Fitting a small helical binder to Nek4

How do you cover an oily protein surface without burying the charges at its edges? That is the problem posed by this site on Nek4, a serine/threonine protein kinase from teleost fish. A largely hydrophobic helix face runs between two glutamates, and water must leave the one while the others stay solvated or find partners. All the structures here are models, so every effect on binding is a prediction and not a measurement.

The target sequence is: MENYHFIRIVGKGSYGEVNLVRHKTDRKQYVVKKLNLTTSSRRERRAAEQEAQLLSQLRHPNIVTYRESWEGDDRKLYIVMGFCEGGDLYQRLKQQKGELLPERQVVEWFVQIAMALQYLHEKRILHRDLKTQNIFLTKTNIIKVGDLGIA

The starting binder is: MDEDEIRVTEQALDILFEIAEESGYFDGLSKSEVIDRLIKVIELLISTDGSENYDDLKRILEALKEVKERR

Predicted starting complex, target first:
Amino acid sequence: MENYHFIRIVGKGSYGEVNLVRHKTDRKQYVVKKLNLTTSSRRERRAAEQEAQLLSQLRHPNIVTYRESWEGDDRKLYIVMGFCEGGDLYQRLKQQKGELLPERQVVEWFVQIAMALQYLHEKRILHRDLKTQNIFLTKTNIIKVGDLGIA
Amino acid sequence: MDEDEIRVTEQALDILFEIAEESGYFDGLSKSEVIDRLIKVIELLISTDGSENYDDLKRILEALKEVKERR
């Protein structure tokens, strides 16, 4: 964590706390997921370890980027990944308040999700908890599939 | 067609249907009609986009047609 400036708590993922941070050298924003290894459940530890392992092997425009992961001296697992400024798709849809989305946007989102899932399948990965809460957006409405710790 | 590609496409369609439900998009259309609409728009994208995504779009299009045929 010494290479990062804390900005704010973003919330809670499928495991652990999620914080917004800025890397001191490259000046880019990331989210860091933190899991206390001594107080977490076996399910939470397995999910976090699986997410770090999977994300480190993946490179795709529509999958959340991996930066790094480590176990700290504080007995926490840290996973640093790209920040999706548009938040999750579920909240984005709620912000629409029933107004129609442009058809082009809906189709582009479908295509991007399909391409990400095809890539994961080629890597023999099945996302078992795919829902709009686990799909994220950049500030330019580009899809990023995330929360890969659930299998 | 690979069964896993069909399964992956069905997962993506489930997300699309959730988007439609939450936003009111495709109101009054059956799921089959939504798939038909997707196919038409993707065919247009392929014909008008000299894009680096051409092979991916063709794979998705073939999978959508297979999902439609199985219904």
């Amino acid at each position: 964590m010494e290479n990062y400036h804390f900005i704010r708590i973003v919330g809670k993922g499928s495991y652990g706390e999620v914080n917004l941070v800025r890397h001191k050298t490259d000046r880019k924003q990331y989210v860091v997921k933190k899991l206390n290894l001594t107080t977490s459940s076996r399910r939470e530890r397995r999910a976090a370890e699986q997410e770090a392992q999977l994300l480190s092997q993946l490179r795709h425009p529509n999958i959340v980027t991996y930066r790094e992961s480590w176990e700290g001296d504080d007995r926490k697992l840290y996973i640093v990944m790209g920040f999706c400024e548009g938040g999750d798709l579920y909240q984005r849809l709620k912000q629409q308040k029933g107004e129609l989305l442009p058809e082009r946007q809906v189709v582009e989102w479908f295509v991007q999700i399909a391409m990400a899932l095809q890539y994961l399948h080629e890597k023999r990965i099945l996302h078992r908890d795919l829902k709009t809460q686990n799909i994220f957006l950049t500030k330019t409405n580009i899809i990023k599939v995330g929360d890969l710790g659930i299998a | 067609m690979d069964e896993d590609e069909i399964r992956v496409t069905e997962q993506a369609l489930d997300i699309l249907f959730e988007i439609a439900e939450e936003s009111g998009y495709f109101d009054g259309l059956s799921k089959s009609e939504v798939i038909d609409r997707l196919i038409k728009v993707i065919e247009l994208l392929i014909s008008t986009d000299g894009s680096e995504n051409y092979d991916d779009l063709k794979r998705i299009l073939e999978a959508l047609k297979e999902v439609k045929e199985r219904r």

The binder has three helices and 71 residues, so any higher residue number belongs to the target, and every mutation is in the binder. Each trial starts from the best design so far, and its mutations are kept only if the design improves.

We begin with A12L, I19W and R59H. A12 rests against F110 and A114, I19 meets L89, L93 and V106, and R59 forms a salt bridge with E122. Predicted binding under these mutations is severely impaired. The model finds no reliable placement for the binder. Crowding by the two larger side chains is plausible, as is loss of the charge pair, but we cannot separate them.

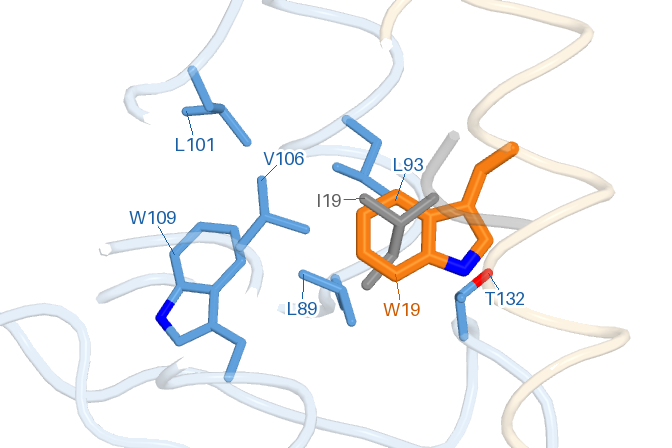
I19W near L89, L93 and V106; close-ups show old side chains in gray, new ones in orange and target residues in blue. Only one of the repeated predictions is pictured each time, with dashes for its possible hydrogen bonds; the text goes by what most predictions agree on, which may be fewer bonds.

Next come D4N, Q11S and Y25F. D4 lies against H121, Q11 hydrogen-bonds to the backbone of H127, and Y25 touches V106 and hydrogen-bonds to E103. What they produce is weaker predicted binding. N4 keeps its contact, but S11 only grazes L117 and L130, and F25 meets L101 and V106 with no hydroxyl to offer E103. Losing those hydrogen bonds together may be the cost.

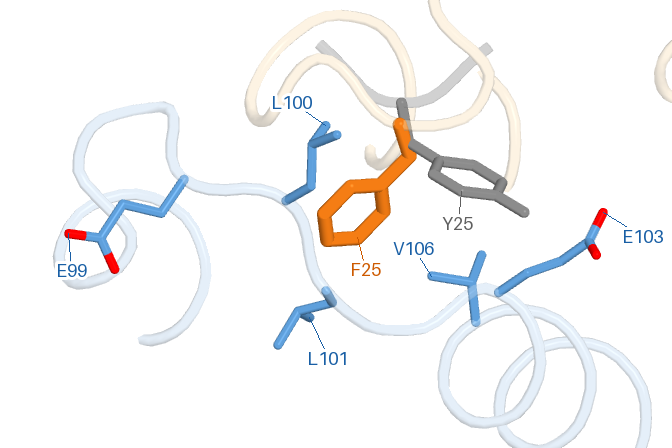
Y25F near L101, E103 and V106.

Now take I15L and I60L. I15, in the first helix, nestles among I113, L130, K131, T132 and I135, while I60, in the third, covers F110, V111 and A114. This variant is predicted to be a worse binder than the best design so far. Both leucines keep the same partners, yet despite new contacts elsewhere, I19 leaves V106 and I42 leaves F110. Moving a methyl branch may be enough to disturb the neighbors.

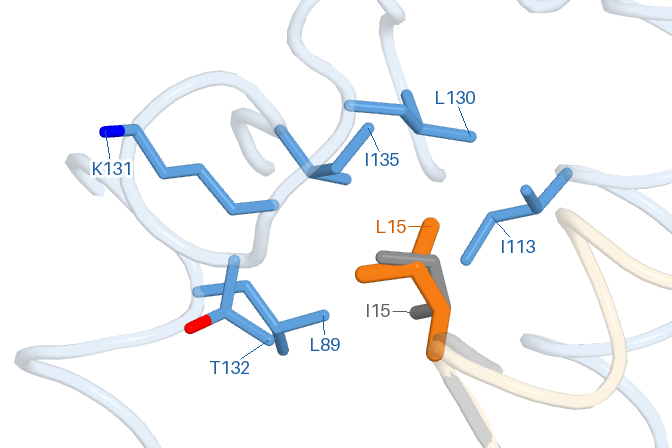
I15L among I113, L130, K131, T132 and I135.

The next trial pairs E18P with G24N. E18 hydrogen-bonds to T132, and G24, in the loop after the first helix, brushes L100. The modeled grip on the target loosens. N24 adds nothing, P18 makes no lasting contact, and I15, E22 and Y25 each lose an interaction. Proline has no backbone amide hydrogen, so it probably distorts the helix as well as giving up T132.

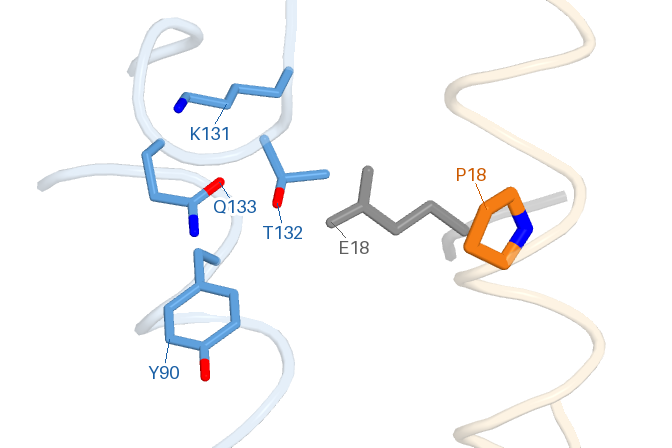
E18P near K131 and T132.

Consider L16I, I19W and E22Q, all in the first helix. L16 touches F110, I19 sits against L89, L93 and V106, and E22 leans on L93. These substitutions sharply reduce predicted affinity. I16 adds V106, Q22 keeps L93, and W19 spreads across L89, R92, L93, Q96, L101 and W109. But S23 leaves L101, and Y25's hydrogen bond shifts to the backbone of E103. The indole may displace its neighbors: touching more need not mean fitting better.

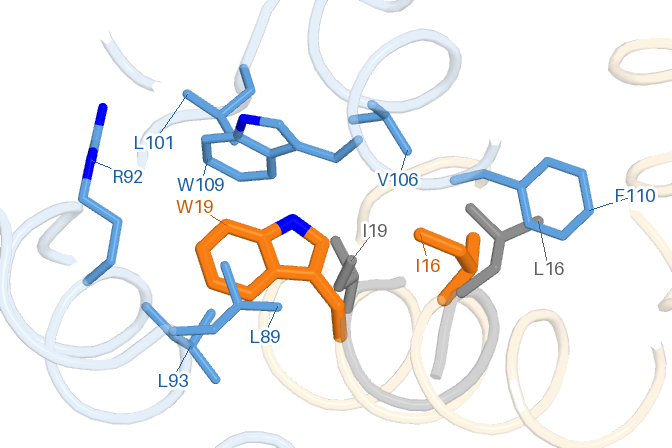
I19W and L16I near L89, L93, V106, W109 and F110.

We turn to V8S and L13I. V8 contacts L117, and L13 contacts F110. Carrying these mutations, the binder is expected to bind worse than the best design so far. Both contacts survive, but in the second helix L38 loses V107 and I42 loses F110. Serine offers L117 less nonpolar surface, and isoleucine may nudge the helices out of their fit.

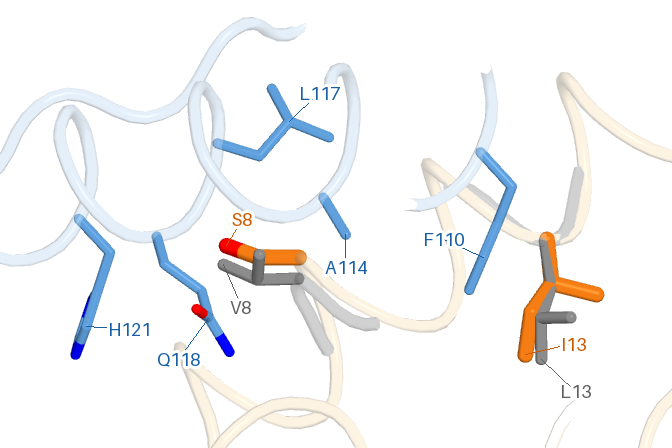
V8S and L13I near F110 and L117.

F26Y and E52S both lie in loops. F26 just reaches E103 and V106, and E52 has no persistent contact with the target. Predicted binding under this pair is improved. Y26 lies against E103 and hydrogen-bonds to it, Y25 gains L101, and S52 stays clear of the target. A hydroxyl donating to the carboxylate is the likeliest explanation, although the mutations are not tested apart. Both are carried forward.

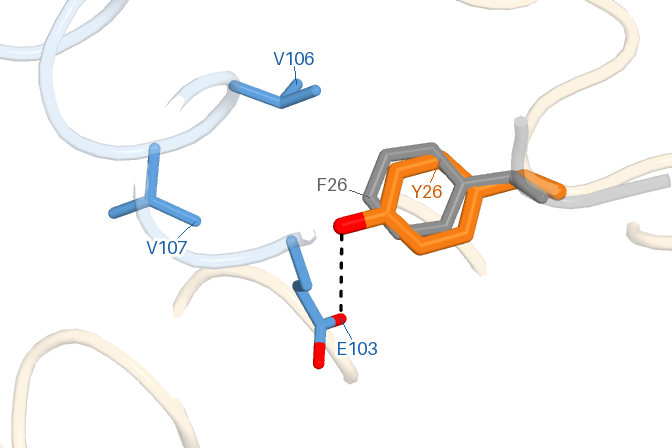
F26Y near E103, V106 and V107.

On that background come D2V, I15L and E22K. D2 skims H121, I15 occupies its pocket between I113 and I135, and E22 touches L93. What results is much weaker predicted binding. V2 makes no steady contact, K22 adds Y90, and L15 this time loses T132 and I135. I19 again leaves V106, as in the earlier I15L variant, which suggests that leucine seats this helix less well.

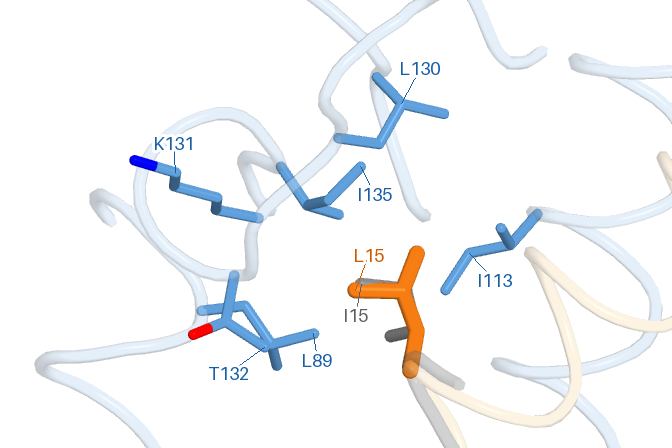
I15L beside I113, L130, K131, T132 and I135.

Now we have V8I and N53Y. V8 touches L117, and N53, in the third helix, makes only glancing contact with M115. This variant is predicted to be a better binder than the best design so far. I8 reaches Q118 and H121 as well as L117, and Y53 settles against M115, although Y25 lets go of L101. Both larger side chains seem to cover surface that was within reach, and both are kept.

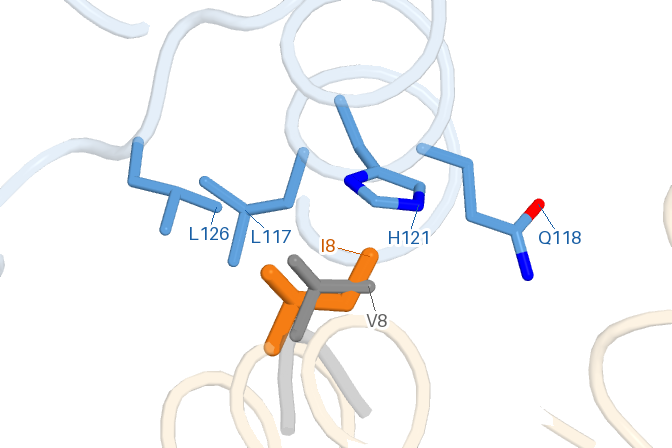
V8I near L117, Q118 and H121.

Next are E18W and E22Q. E18 hydrogen-bonds to T132, and E22 rests on L93. The computed grip on the target loosens. W18 contacts Y90, L93 and T132 without the hydrogen bond, while Q22 leaves L93 and only brushes G98. The tryptophan apparently takes over its neighbor's place, and its bulk may not repay the lost polar interaction.

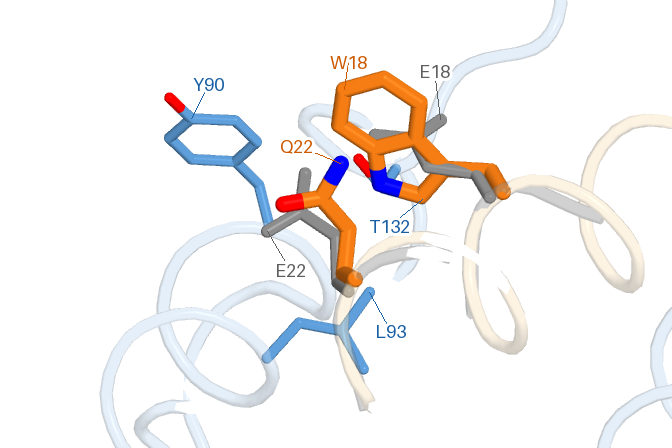
E18W and E22Q near Y90, L93 and T132.

The following trial combines S23G, Y25L and R59K. S23 touches L101; Y25 contacts L100, E103 and V106, with a hydrogen bond to E103; and R59 touches Q118 and pairs with E122. These substitutions enhance predicted affinity. G23 forms a backbone-to-backbone hydrogen bond with L101, L25 still meets E103 and V106, K59 keeps the salt bridge, and I19 gains W109. Glycine may let the backbones approach. Y25's hydroxyl, whose removal earlier accompanied a decline, is perhaps dispensable now that Y26 serves E103. All three are carried forward.

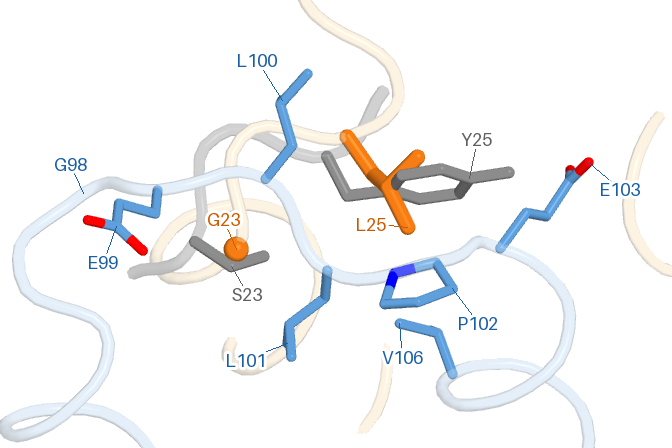
Y25L and S23G near L101, E103 and V106.

We move to R7N, A12E and E18I. R7 grazes L126, A12 faces F110 and A114, and E18 hydrogen-bonds to T132. Carrying these, the binder is predicted to bind far worse than the best design so far. No dependable pose emerges, so we have only chemistry to go on. Glutamate at position 12 would force a charge into a snug nonpolar spot, and isoleucine at 18 cannot hydrogen-bond through its side chain.

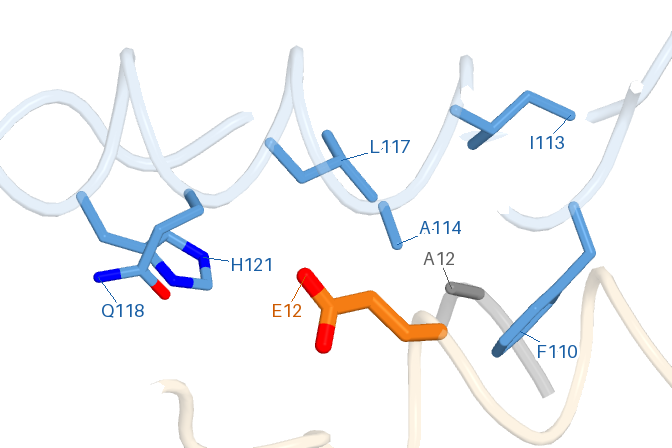
A12E near F110, I113 and A114.

Take L38M, D56S and L64K. L38 contacts V107 and F110, D56 lies against M115, and L64 touches F110. Predicted binding under these mutations is greatly impaired. The model cannot place this variant with confidence. Lysine at 64 is a reasonable suspect, since it brings a charge beside F110 and may also unsettle the binder's own core.

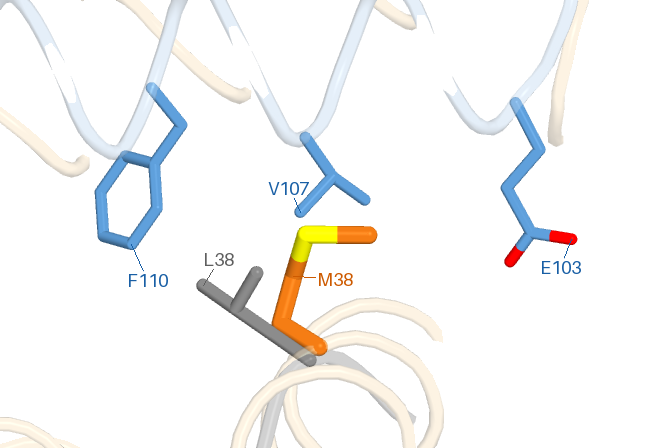
L38M near V107 and F110.

Then come A12V and I60H. Both original residues touch F110 and A114, and I60 also covers V111. What this pair produces is far weaker predicted binding. V12 adds I113, but H60 abandons F110 and V111, touching A114 and Q118, while I15 loses I113. Valine may act as a wedge, and histidine is a polar substitute for isoleucine. Every enlargement of A12 has accompanied a large decline, though always alongside other mutations.

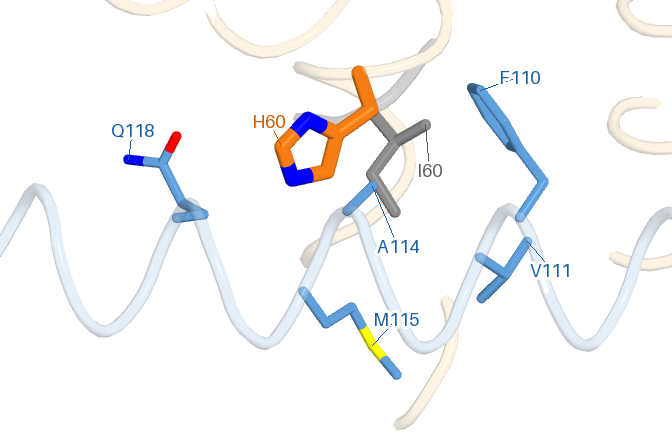
I60H near F110, V111, A114 and Q118.

Here are G24E and L57F. G24 lightly touches L100, and L57, in the third helix, sits against V111. This variant is expected to be a worse binder than the best design so far. E24 finds no stable partner and F57 keeps V111, but G23 loses its backbone bond and L38 loses V107 and F110. The loop may need glycine's flexibility, or the ring may push the second helix aside.

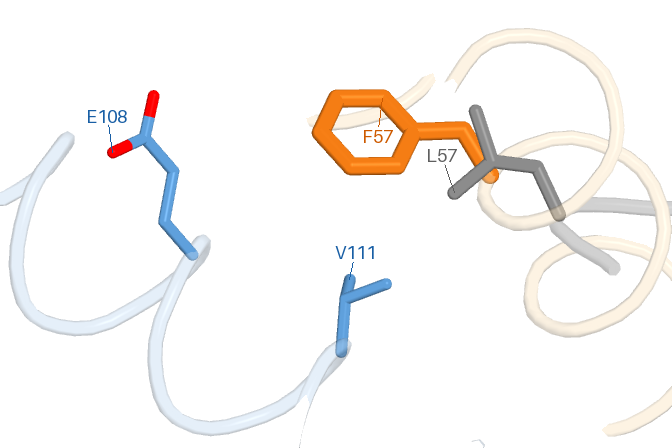
L57F near E108 and V111.

Next we pair Y26A with L57V. Y26 hydrogen-bonds to E103, and L57 contacts V111. The modeled grip on the target loosens greatly. A26 merely brushes L100, and V57 scarcely reaches V111 and M115. The backbone bond to L101 passes from G23 to G24, and I19 loses W109. Both side chains are probably too short for their former jobs.

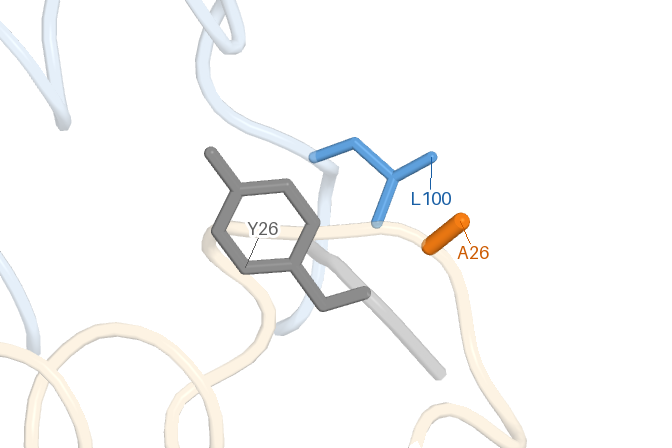
Y26A near L100, with the old binder laid onto the new pose.

Consider L13K and R37F. L13 touches F110, and R37, which began in a salt bridge with E103, now only grazes it. These substitutions strongly reduce predicted affinity. There is no trustworthy pose to inspect. A lysine beside F110 would be costly to shield from water, and phenylalanine removes a positive charge near E103; either could contribute.

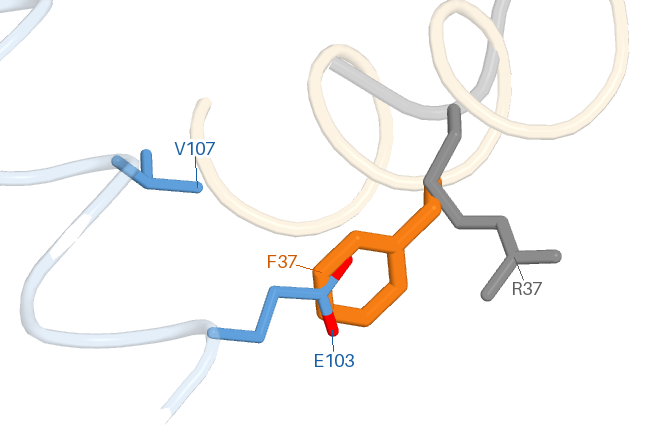
R37F near E103 and V107, with the variant laid onto the earlier design's pose.

Now take Y26I and K59L. Y26 hydrogen-bonds to E103, and K59 pairs with E122. Carrying these mutations, the binder is predicted to bind much worse than the best design so far. I26 makes only faint contact with L100, and L59 with Q118. The likely reason is that the glutamates at both ends of the target helix lose polar partners at once.

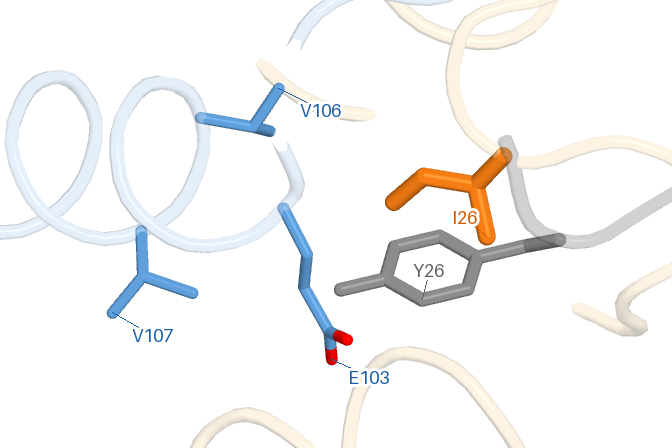
Y26I near E103, V106 and V107.

The best design overall therefore carries V8I, S23G, Y25L, F26Y, E52S, N53Y and R59K. Its modeled interface is confident, and it is predicted to bind far better than the starting design.

Its sequence is: MDEDEIRITEQALDILFEIAEEGGLYDGLSKSEVIDRLIKVIELLISTDGSSYYDDLKKILEALKEVKERR

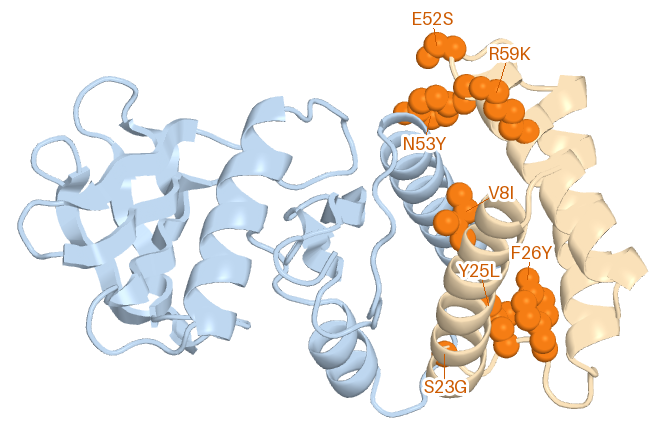
The final complex, with the target in pale blue, the binder in pale orange and side chains that differ from the start as orange spheres.

So what does this target want? Remembering that the mutations came in groups, the predictions favor a close-fitting nonpolar center: a small alanine at binder position 12, with L13, L16, L38, I42, I60 and L64 around the target's F110, and L57 on V111. They favor isoleucine at 15 and 19 for the neighboring pockets, and somewhat larger side chains at the rim, I8 against L117 and Y53 against M115.

Around that center, they favor specific polar partners: Y26 for the target's E103, a positive charge at 59 for E122, E18 for T132, Q11 for the backbone of H127, and a glycine at 23 bonding to the backbone of L101. They argue against charges beside F110, extra bulk at 12 or 19, proline within the first helix, and nonpolar replacements that leave either target glutamate without a partner.